# Nanobody mutations against a MobA-like NTP transferase domain

The target was a MobA-like NTP transferase domain-containing protein from Actinomycetota.

Target sequence: MRRRGYVLAGGNSRRMGVDKAFLRVSSQSAVERQCQLLQEICPDGVFIVGRNKELFESQPWVHLEDQDGGQGPLDGIATALNHAQEGIAFILAVDLFTVTKDDFDALYLAMSQSQADVVYAYSTDDKQIEVNQPLCSAWRVSSTSDIVNRSLAAGERKVSQVVQTLETMRVLVPFSHLANVNSPEDFSRLKS

Starting nanobody, numbered sequentially rather than by an antibody scheme: DVQLVESGGGVVQPGGSLRLSCVASGYTVSELFMGWYRQAPGKEREKVAHISVFGGTYYADSAKGRFTISRDESKNTVYLQMNSLRPEDTAAYYCRASIQGSPDGYWGQGTLVTVSS

The two are predicted to dock like this:
Amino acid sequence: MRRRGYVLAGGNSRRMGVDKAFLRVSSQSAVERQCQLLQEICPDGVFIVGRNKELFESQPWVHLEDQDGGQGPLDGIATALNHAQEGIAFILAVDLFTVTKDDFDALYLAMSQSQADVVYAYSTDDKQIEVNQPLCSAWRVSSTSDIVNRSLAAGERKVSQVVQTLETMRVLVPFSHLANVNSPEDFSRLKS
Amino acid sequence: DVQLVESGGGVVQPGGSLRLSCVASGYTVSELFMGWYRQAPGKEREKVAHISVFGGTYYADSAKGRFTISRDESKNTVYLQMNSLRPEDTAAYYCRASIQGSPDGYWGQGTLVTVSS
Repeated sequence: MRRRGYVLAGGNSRRMGVDKAFLRVSSQSAVERQCQLLQEICPDGVFIVGRNKELFESQPWVHLEDQDGGQGPLDGIATALNHAQEGIAFILAVDLFTVTKDDFDALYLAMSQSQADVVYAYSTDDKQIEVNQPLCSAWRVSSTSDIVNRSLAAGERKVSQVVQTLETMRVLVPFSHLANVNSPEDFSRLKS
Repeated sequence: DVQLVESGGGVVQPGGSLRLSCVASGYTVSELFMGWYRQAPGKEREKVAHISVFGGTYYADSAKGRFTISRDESKNTVYLQMNSLRPEDTAAYYCRASIQGSPDGYWGQGTLVTVSS
């Protein structure tokens, strides 16, 4: 089964809370890390999905522009699914810096051993509250691309709402692997 | 455990119709992800249609406009209405159910559909 990886890099500058120069360097480093991770598990290619092609011009990976103006992660997923055309599309949000190869190996195993349309990472925090991360996921292209495209055409923007219409499995990962980098303080903690 | 029993298969001429039924037990059908799959001789099993817990439906390209999936909670049953049948629809048809997020799913025994003149 064909395996392609897609790094969703369509976030806006407010997510980082910093100036444009810092965002440029941080986004390039984040994209490089995520693409290198996905290259270890996606022999059929790794791609950057997002609107800001100029931020990634120096990167060796092919850049795909978001569908419908890139208004959220669901647009990025649709772009990935339409580009992949078959097999498994692996989805990784650029700001999930602590996800590991082992996490994606587990997603692949669950997908290959099941009929699931989507397999995504989940965990529980230290208060025993579940955290679902559909942007760390594997998607069966043949059964998902049409539903995702129709949902977008109908005005849906939330990945979680589309996932509810699909057959899903979850893979438990350590909670620390689902940390987002949303501020300079978060980014500094990842450097230590 | 969930148990699934299909019925309604048979032999029809091209252009005919059949209604497949899948009766579930051990779980309420409106709380299950339910789908229909088919396998022609020498082919891989393929998804034909599904209905989510929230009632959202999917159809494979080969089924769009001709097949309709539905459920009847009072009979704990999921249906596949198949219209305008073609010889390439000849296959064993299987009902599948799963509980969302669970690693396990359930299959029926299958019901045979033959479309021939």

None of these binders was made or assayed, so all structures and effects on binding are predictions.

## G105→A

The first mutation, G105→A in CDR3, was predicted to be tolerated. Neither glycine nor alanine made a lasting contact with the target, so the added methyl group had no evident partner. Elsewhere, the binder's Y58 stopped touching the target's S143, at no apparent cost. The starting design remained the incumbent.

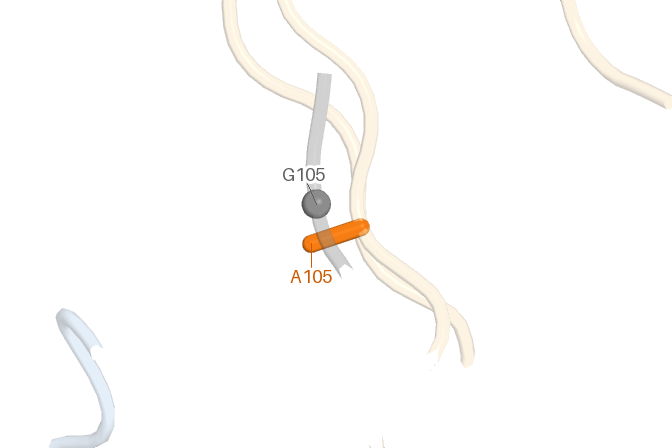
G105→A, with the old side chain in gray and the new one in orange; target residues, blue in the close-ups, are too distant to be drawn here. Dashes in these pictures mark polar contacts in a single prediction; the description keeps to bonds found in a majority of the models.

## S52→A

In CDR2, S52→A was predicted to leave binding about the same. Alanine rested against the target's T165, a helix residue, just as serine had. The serine hydroxyl therefore seemed dispensable, with a small side chain enough to make the contact. The incumbent was kept.

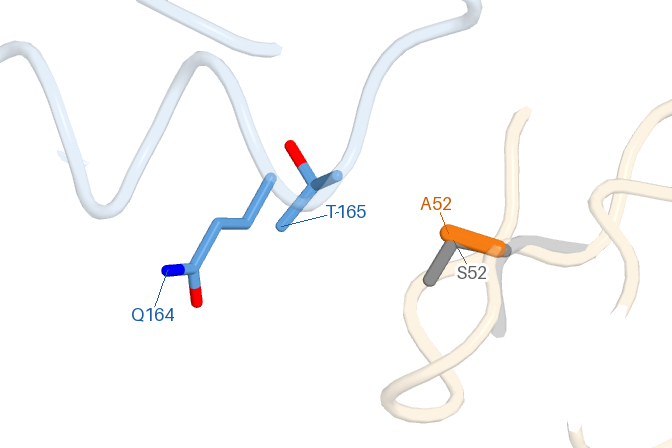
S52→A beside the target's Q164 and T165.

## Y58→W

The CDR2 mutant Y58→W was predicted to be neutral. Tyrosine had lain against the target's helical S143 and I147 while hydrogen bonding to the backbone of S142. Tryptophan preserved the packing but lost the bond. Either that bond mattered little or the larger ring made up for it. The mutation was not adopted.

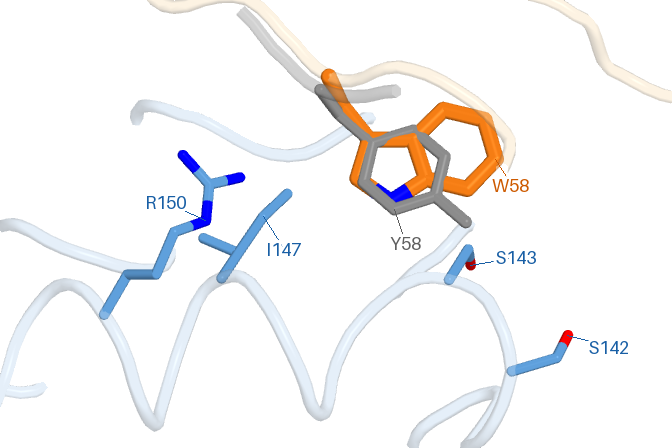
Y58→W with the target's S142, S143, I147 and R150.

## S102→N

Replacing a CDR3 serine, S102→N, was predicted to diminish binding. Serine had only grazed the target's T168 and M169, and asparagine made no stable contact, yet the nanobody shifted on the target. The binder's S52 gained a hydrogen bond to the backbone of the target's Q164, its Y59 backbone bonded to the target's R150, and its Q100 met the target's M169.

In exchange, the salt bridge from binder K64 to target D146 disappeared, along with the packing of binder Y58 on target S143 and binder S98 on target E167. The new contacts apparently did not repay these losses, though why the nanobody moved was unclear. The incumbent stood.

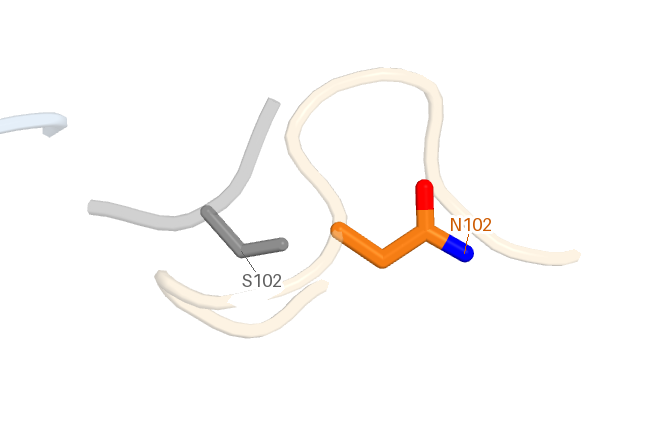
S102→N, with the old binder laid onto the new pose and no target residue near enough to draw.

## F33→N and S98→N

Together, F33→N in CDR1 and S98→N in CDR3 were predicted to be severely damaging. In the incumbent, F33 covered the target's loop residues L166 and E167, while S98 sat against E167 and hydrogen bonded to it. The mutant could not be placed reliably on the target. Removing an aromatic surface and enlarging a small hydrogen-bond donor could each have disturbed the hold on this loop, so neither could be singled out. Both were discarded.

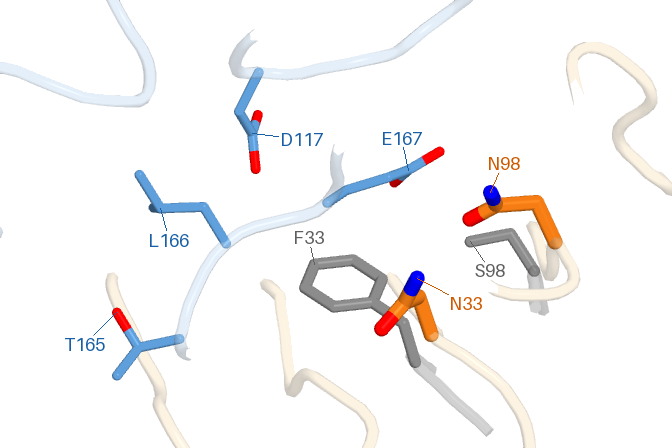
F33→N and S98→N near the target's D117, T165, L166 and E167.

## R96→N and S98→R

Binding was predicted to diminish sharply with the CDR3 pair R96→N and S98→R. The binder's R96 had leaned on the target's Q115 and formed a salt bridge with E167, the same glutamate that accepted a hydrogen bond from binder S98. No dependable binding mode emerged for the mutant. A positive charge two positions along was evidently no substitute for the original arrangement, perhaps because the geometry around the glutamate mattered. The incumbent was unchanged.

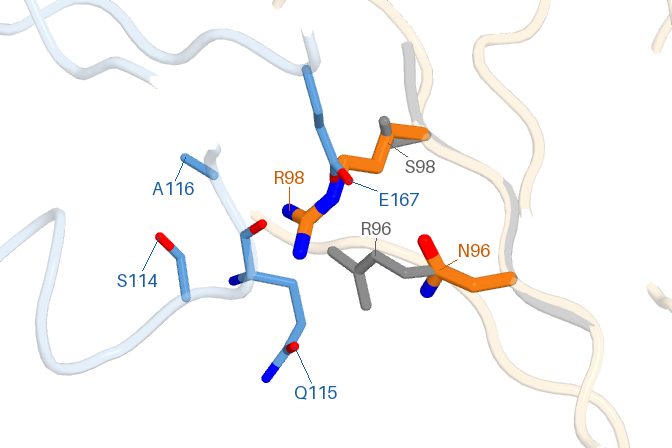
R96→N and S98→R laid onto the incumbent's pose, with the target's Q115 and E167.

## S52→T

S52→T, which added a methyl group in CDR2, was predicted to be highly damaging. Threonine still touched the target's T165 and gained a hydrogen bond to the backbone of Q164. Over in CDR3, however, S98 lost its packing against the target's E167, and Q100 lost its bond to the backbone of the target's T168. Since alanine had been tolerated, the likely problem was bulk: a branched side chain here may have nudged CDR3 out of position. Serine was retained.

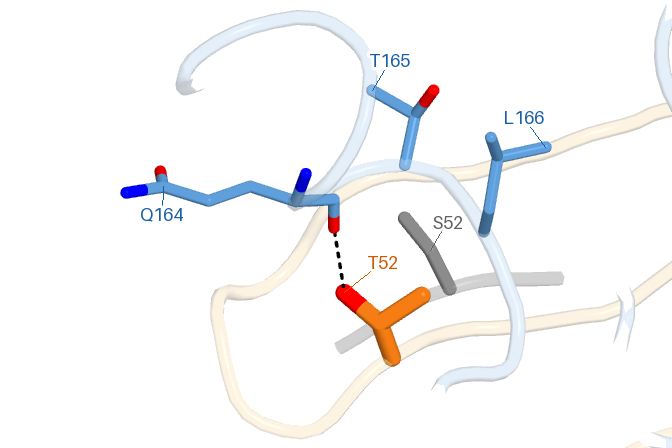
S52→T with the target's Q164, T165 and L166.

## G56→D

G56→D, also in CDR2, was predicted to boost binding. Glycine had made no persistent contact, whereas aspartate reached the target's T165, joining the binder's S52 against that residue. No salt bridge appeared, so the gain more plausibly came from added contact surface, or a less flexible loop, than from charge pairing. This mutant became the incumbent, and D56 was carried forward.

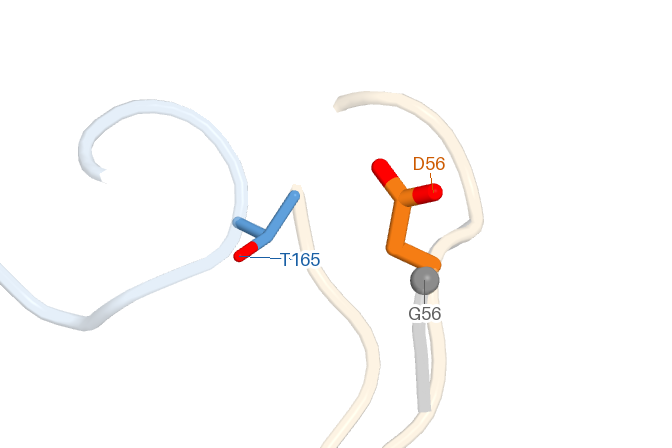
G56→D next to the target's T165.

## S52→D and R96→S

Combining S52→D in CDR2 with R96→S in CDR3 was predicted to diminish binding greatly. The mutant had no credible placement. Aspartate put a larger, charged group where serine had fitted against the target's T165, while the shorter residue at position 96 could hardly replace arginine's contact with the target's Q115 or its salt bridge to E167. Either mutation might have been responsible, and neither was kept.

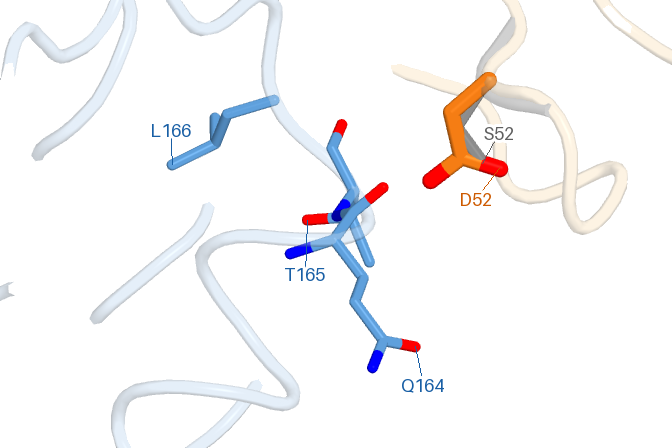
S52→D laid onto the incumbent's pose, with the target's Q164, T165 and L166.

## S52→N

A large loss of binding was predicted for S52→N. Asparagine traded serine's packing against the target's T165 for a hydrogen bond to that residue's backbone, and the binder's P103 picked up a contact with the target's M169. But binder D56 came away from T165, and binder Q100 again lost its bond to the backbone of the target's T168. As with threonine, a larger residue seemed to win a local hydrogen bond at the expense of the wider fit. The incumbent stayed.

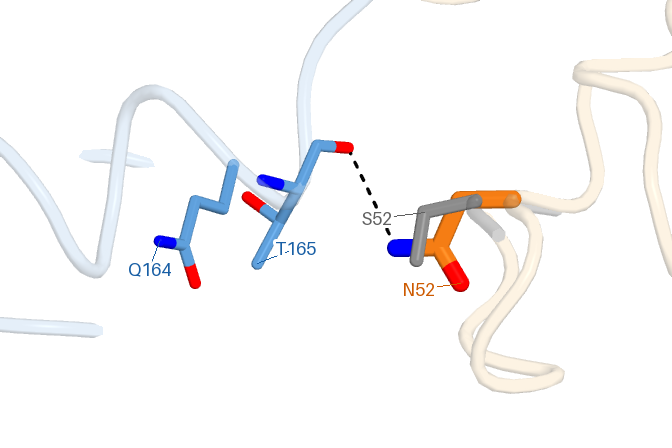
S52→N beside the target's Q164 and T165.

## D56→E and Y58→H

The double CDR2 mutant D56→E and Y58→H was predicted to be damaging. Glutamate still lay against the target's T165, and histidine against the target's I147, so the contacts offered no clear explanation. A smaller, more polar ring may have covered the isoleucine less well, but the longer acid could also have contributed. The pair was set aside.

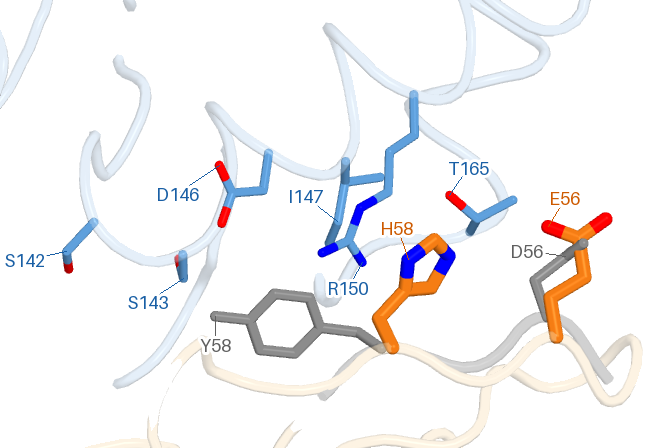
D56→E and Y58→H with the target's S143, I147, R150 and T165.

## F54→L and D56→E

Pairing F54→L with D56→E in CDR2 was predicted to be tolerated. Leucine took over phenylalanine's contact with the target's Q164, and glutamate maintained the one with T165. An aromatic ring thus appeared unnecessary at position 54. The result also cast suspicion on Y58→H in the previous mutant, although D56→E was never tried alone. With no gain, the incumbent was retained.

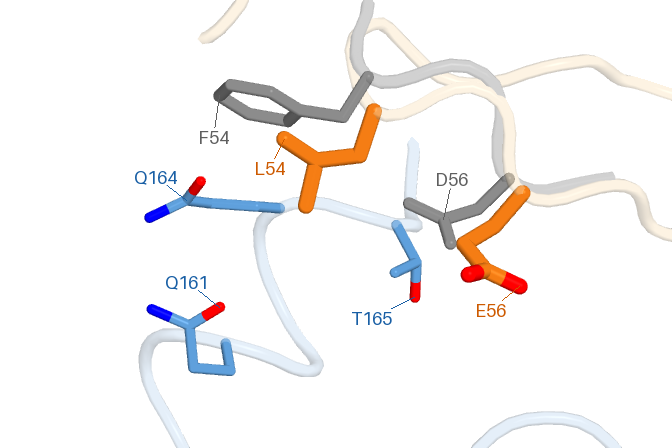
F54→L and D56→E near the target's Q161, Q164 and T165.

## S52→R

The CDR2 mutation S52→R was predicted to be very damaging. Where serine had nestled against the target's T165, arginine left the nanobody without a trustworthy position. This matched the pattern at the site: alanine was accepted and every larger residue fared badly, suggesting a space too tight for arginine. The mutant was dropped.

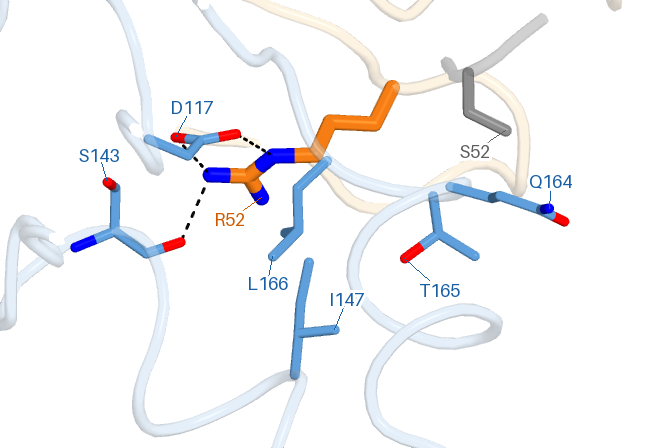
S52→R with target residues including I147, Q164, T165 and L166.

## S98→G and S102→K

Two CDR3 mutations, S98→G and S102→K, were together predicted to diminish binding steeply. Glycine gave up the hydrogen bond to the target's E167 and hardly reached it, while lysine only brushed the target's M169. The binder's Q100 lost its bonds to the target's L166 backbone and to T168, and binder G101 lost its backbone pairing with that same threonine. Binder K64 also came near the target's R150, another positive charge.

CDR3 seemed to have loosened from the target's strand. Losing the S98 anchor was a plausible cause, but the lysine could not be excluded. Neither mutation was carried forward.

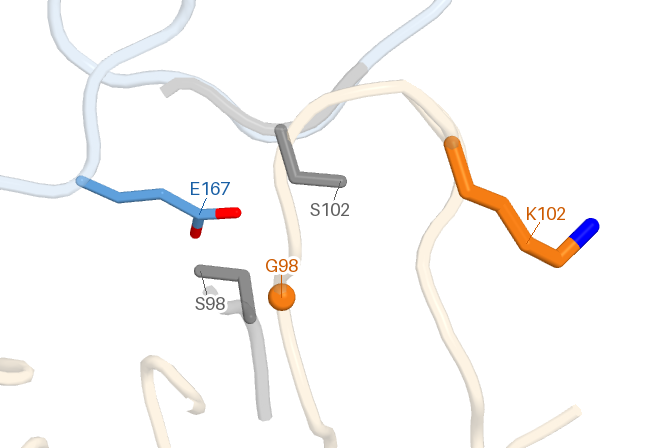
S98→G and S102→K with the target's E167.

## F54→P and S102→T

F54→P in CDR2 combined with S102→T in CDR3 was predicted to be advantageous. Proline made only slight contact with the target's Q164, less than phenylalanine had, and threonine skimmed the target's T168 and M169 much as serine had. The contacts did not account for the gain. Proline restricts the backbone and threonine is branched, so either might have steadied its loop, but neither was tried alone. This mutant became the incumbent, now carrying P54, D56 and T102.

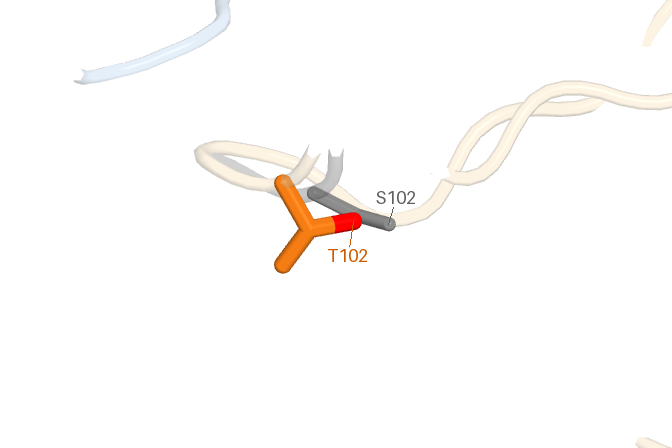
S102→T, with no target residue close enough to be drawn.

## G101→V

In CDR3, G101→V was predicted to diminish binding substantially. Glycine had hydrogen bonded through its backbone to the target's strand residue T168. Valine kept the backbone-to-backbone bond and added a contact with the target's R170, but the other bond to T168 vanished, as did the packing of binder S98 against target E167. Glycine probably allowed a close approach or a backbone shape that valine could not match. The incumbent was kept.

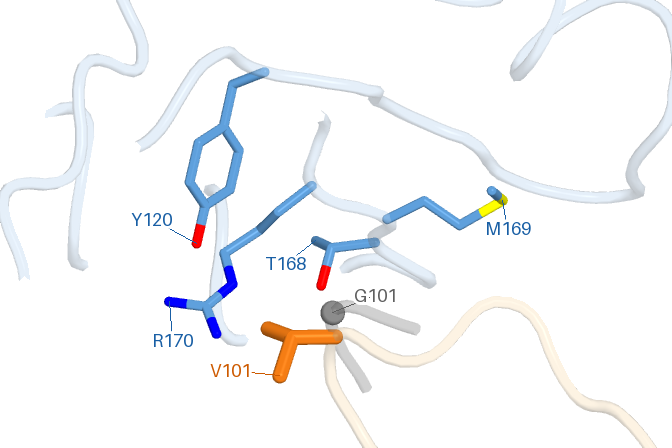
G101→V with the target's Y120, T168, M169 and R170.

## F33→R and H50→R

Introducing F33→R in CDR1 and H50→R in CDR2 was predicted to be severely damaging. The binder's F33 had covered the target's L166 and E167, and its H50 had hydrogen bonded to the backbone of the target's T165. No convincing complex was found for the mutant. Despite the target's nearby acidic residues, two long, charged side chains apparently could not replace these compact rings. Their separate effects were unresolved, and both were discarded.

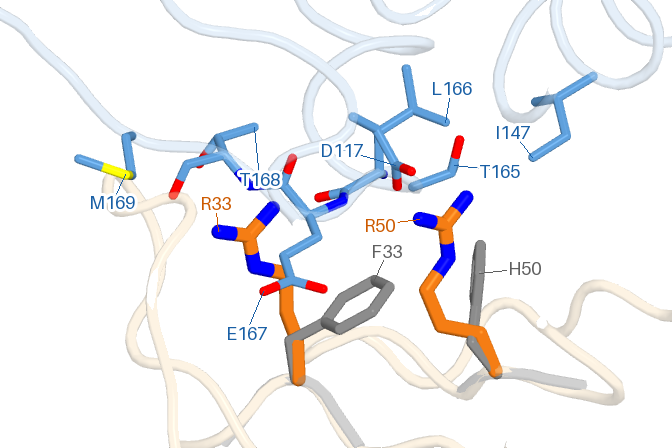
F33→R and H50→R laid onto the incumbent's pose, with target residues including D117, T165, L166 and E167.

## Y59→H and R96→Q

For Y59→H in CDR2 together with R96→Q in CDR3, binding was predicted to diminish drastically, and the mutant's position on the target was uncertain. The binder's Y59 had been only marginally in touch with the target's R150, whereas R96 lay against the target's Q115 and E167 and formed a salt bridge with the latter. Neutral glutamine could not supply that charge, making it the likelier culprit, though this was not isolated. The incumbent remained in place.

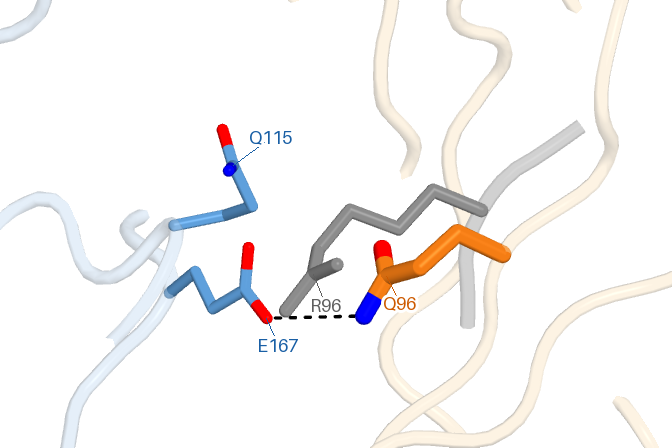
R96→Q with the target's Q115 and E167.

## The final design and what the predictions favored

The best design carried F54→P, G56→D and S102→T. It was predicted to bind far better than the starting nanobody, with moderate confidence in the modelled interface.

Final sequence: DVQLVESGGGVVQPGGSLRLSCVASGYTVSELFMGWYRQAPGKEREKVAHISVPGDTYYADSAKGRFTISRDESKNTVYLQMNSLRPEDTAAYYCRASIQGTPDGYWGQGTLVTVSS

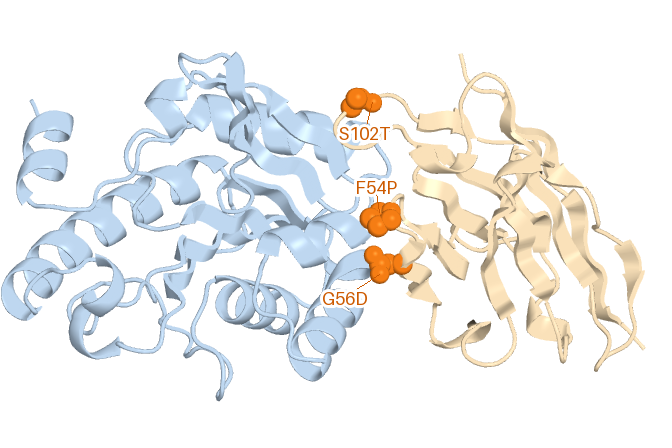
The whole final complex, with the target in pale blue, the binder in pale orange and the side chains that differ from the start as orange spheres.

The predictions favored preserving the hold on the target's T165 to T168. Around the target's E167, the binder used an aromatic F33, a positive R96 and a small hydrogen-bond donor, S98. Every mutant altering one of these fared much worse, although each also carried a second mutation. The binder's Q100 bonded to the target's L166 and T168, and G101 paired with the T168 backbone, where glycine was strongly preferred to valine.

At the target's T165, the predictions favored a tiny serine or alanine at binder position 52 and an aspartate at 56, with glutamate apparently acceptable, alongside the backbone hydrogen bond from binder H50. A large aromatic, tyrosine or tryptophan, suited binder position 58 against the target's I147. Binder P54 and T102 were favored as a pair despite making little contact.

The framework contributed salt bridges from K47 to the target's D117 and from K64 to its D146, plus W107 against its Q115, none of them probed by mutation. Like charges remained close between binder D61 and target D146, and between binder K64 and target R150.

Overall, the predictions argued against bulk at binder positions 52 and 101, asparagine at 102, and giving up the charge at 96. They also argued against gaining a local contact at the price of CDR3's hold on the target's E167 and T168.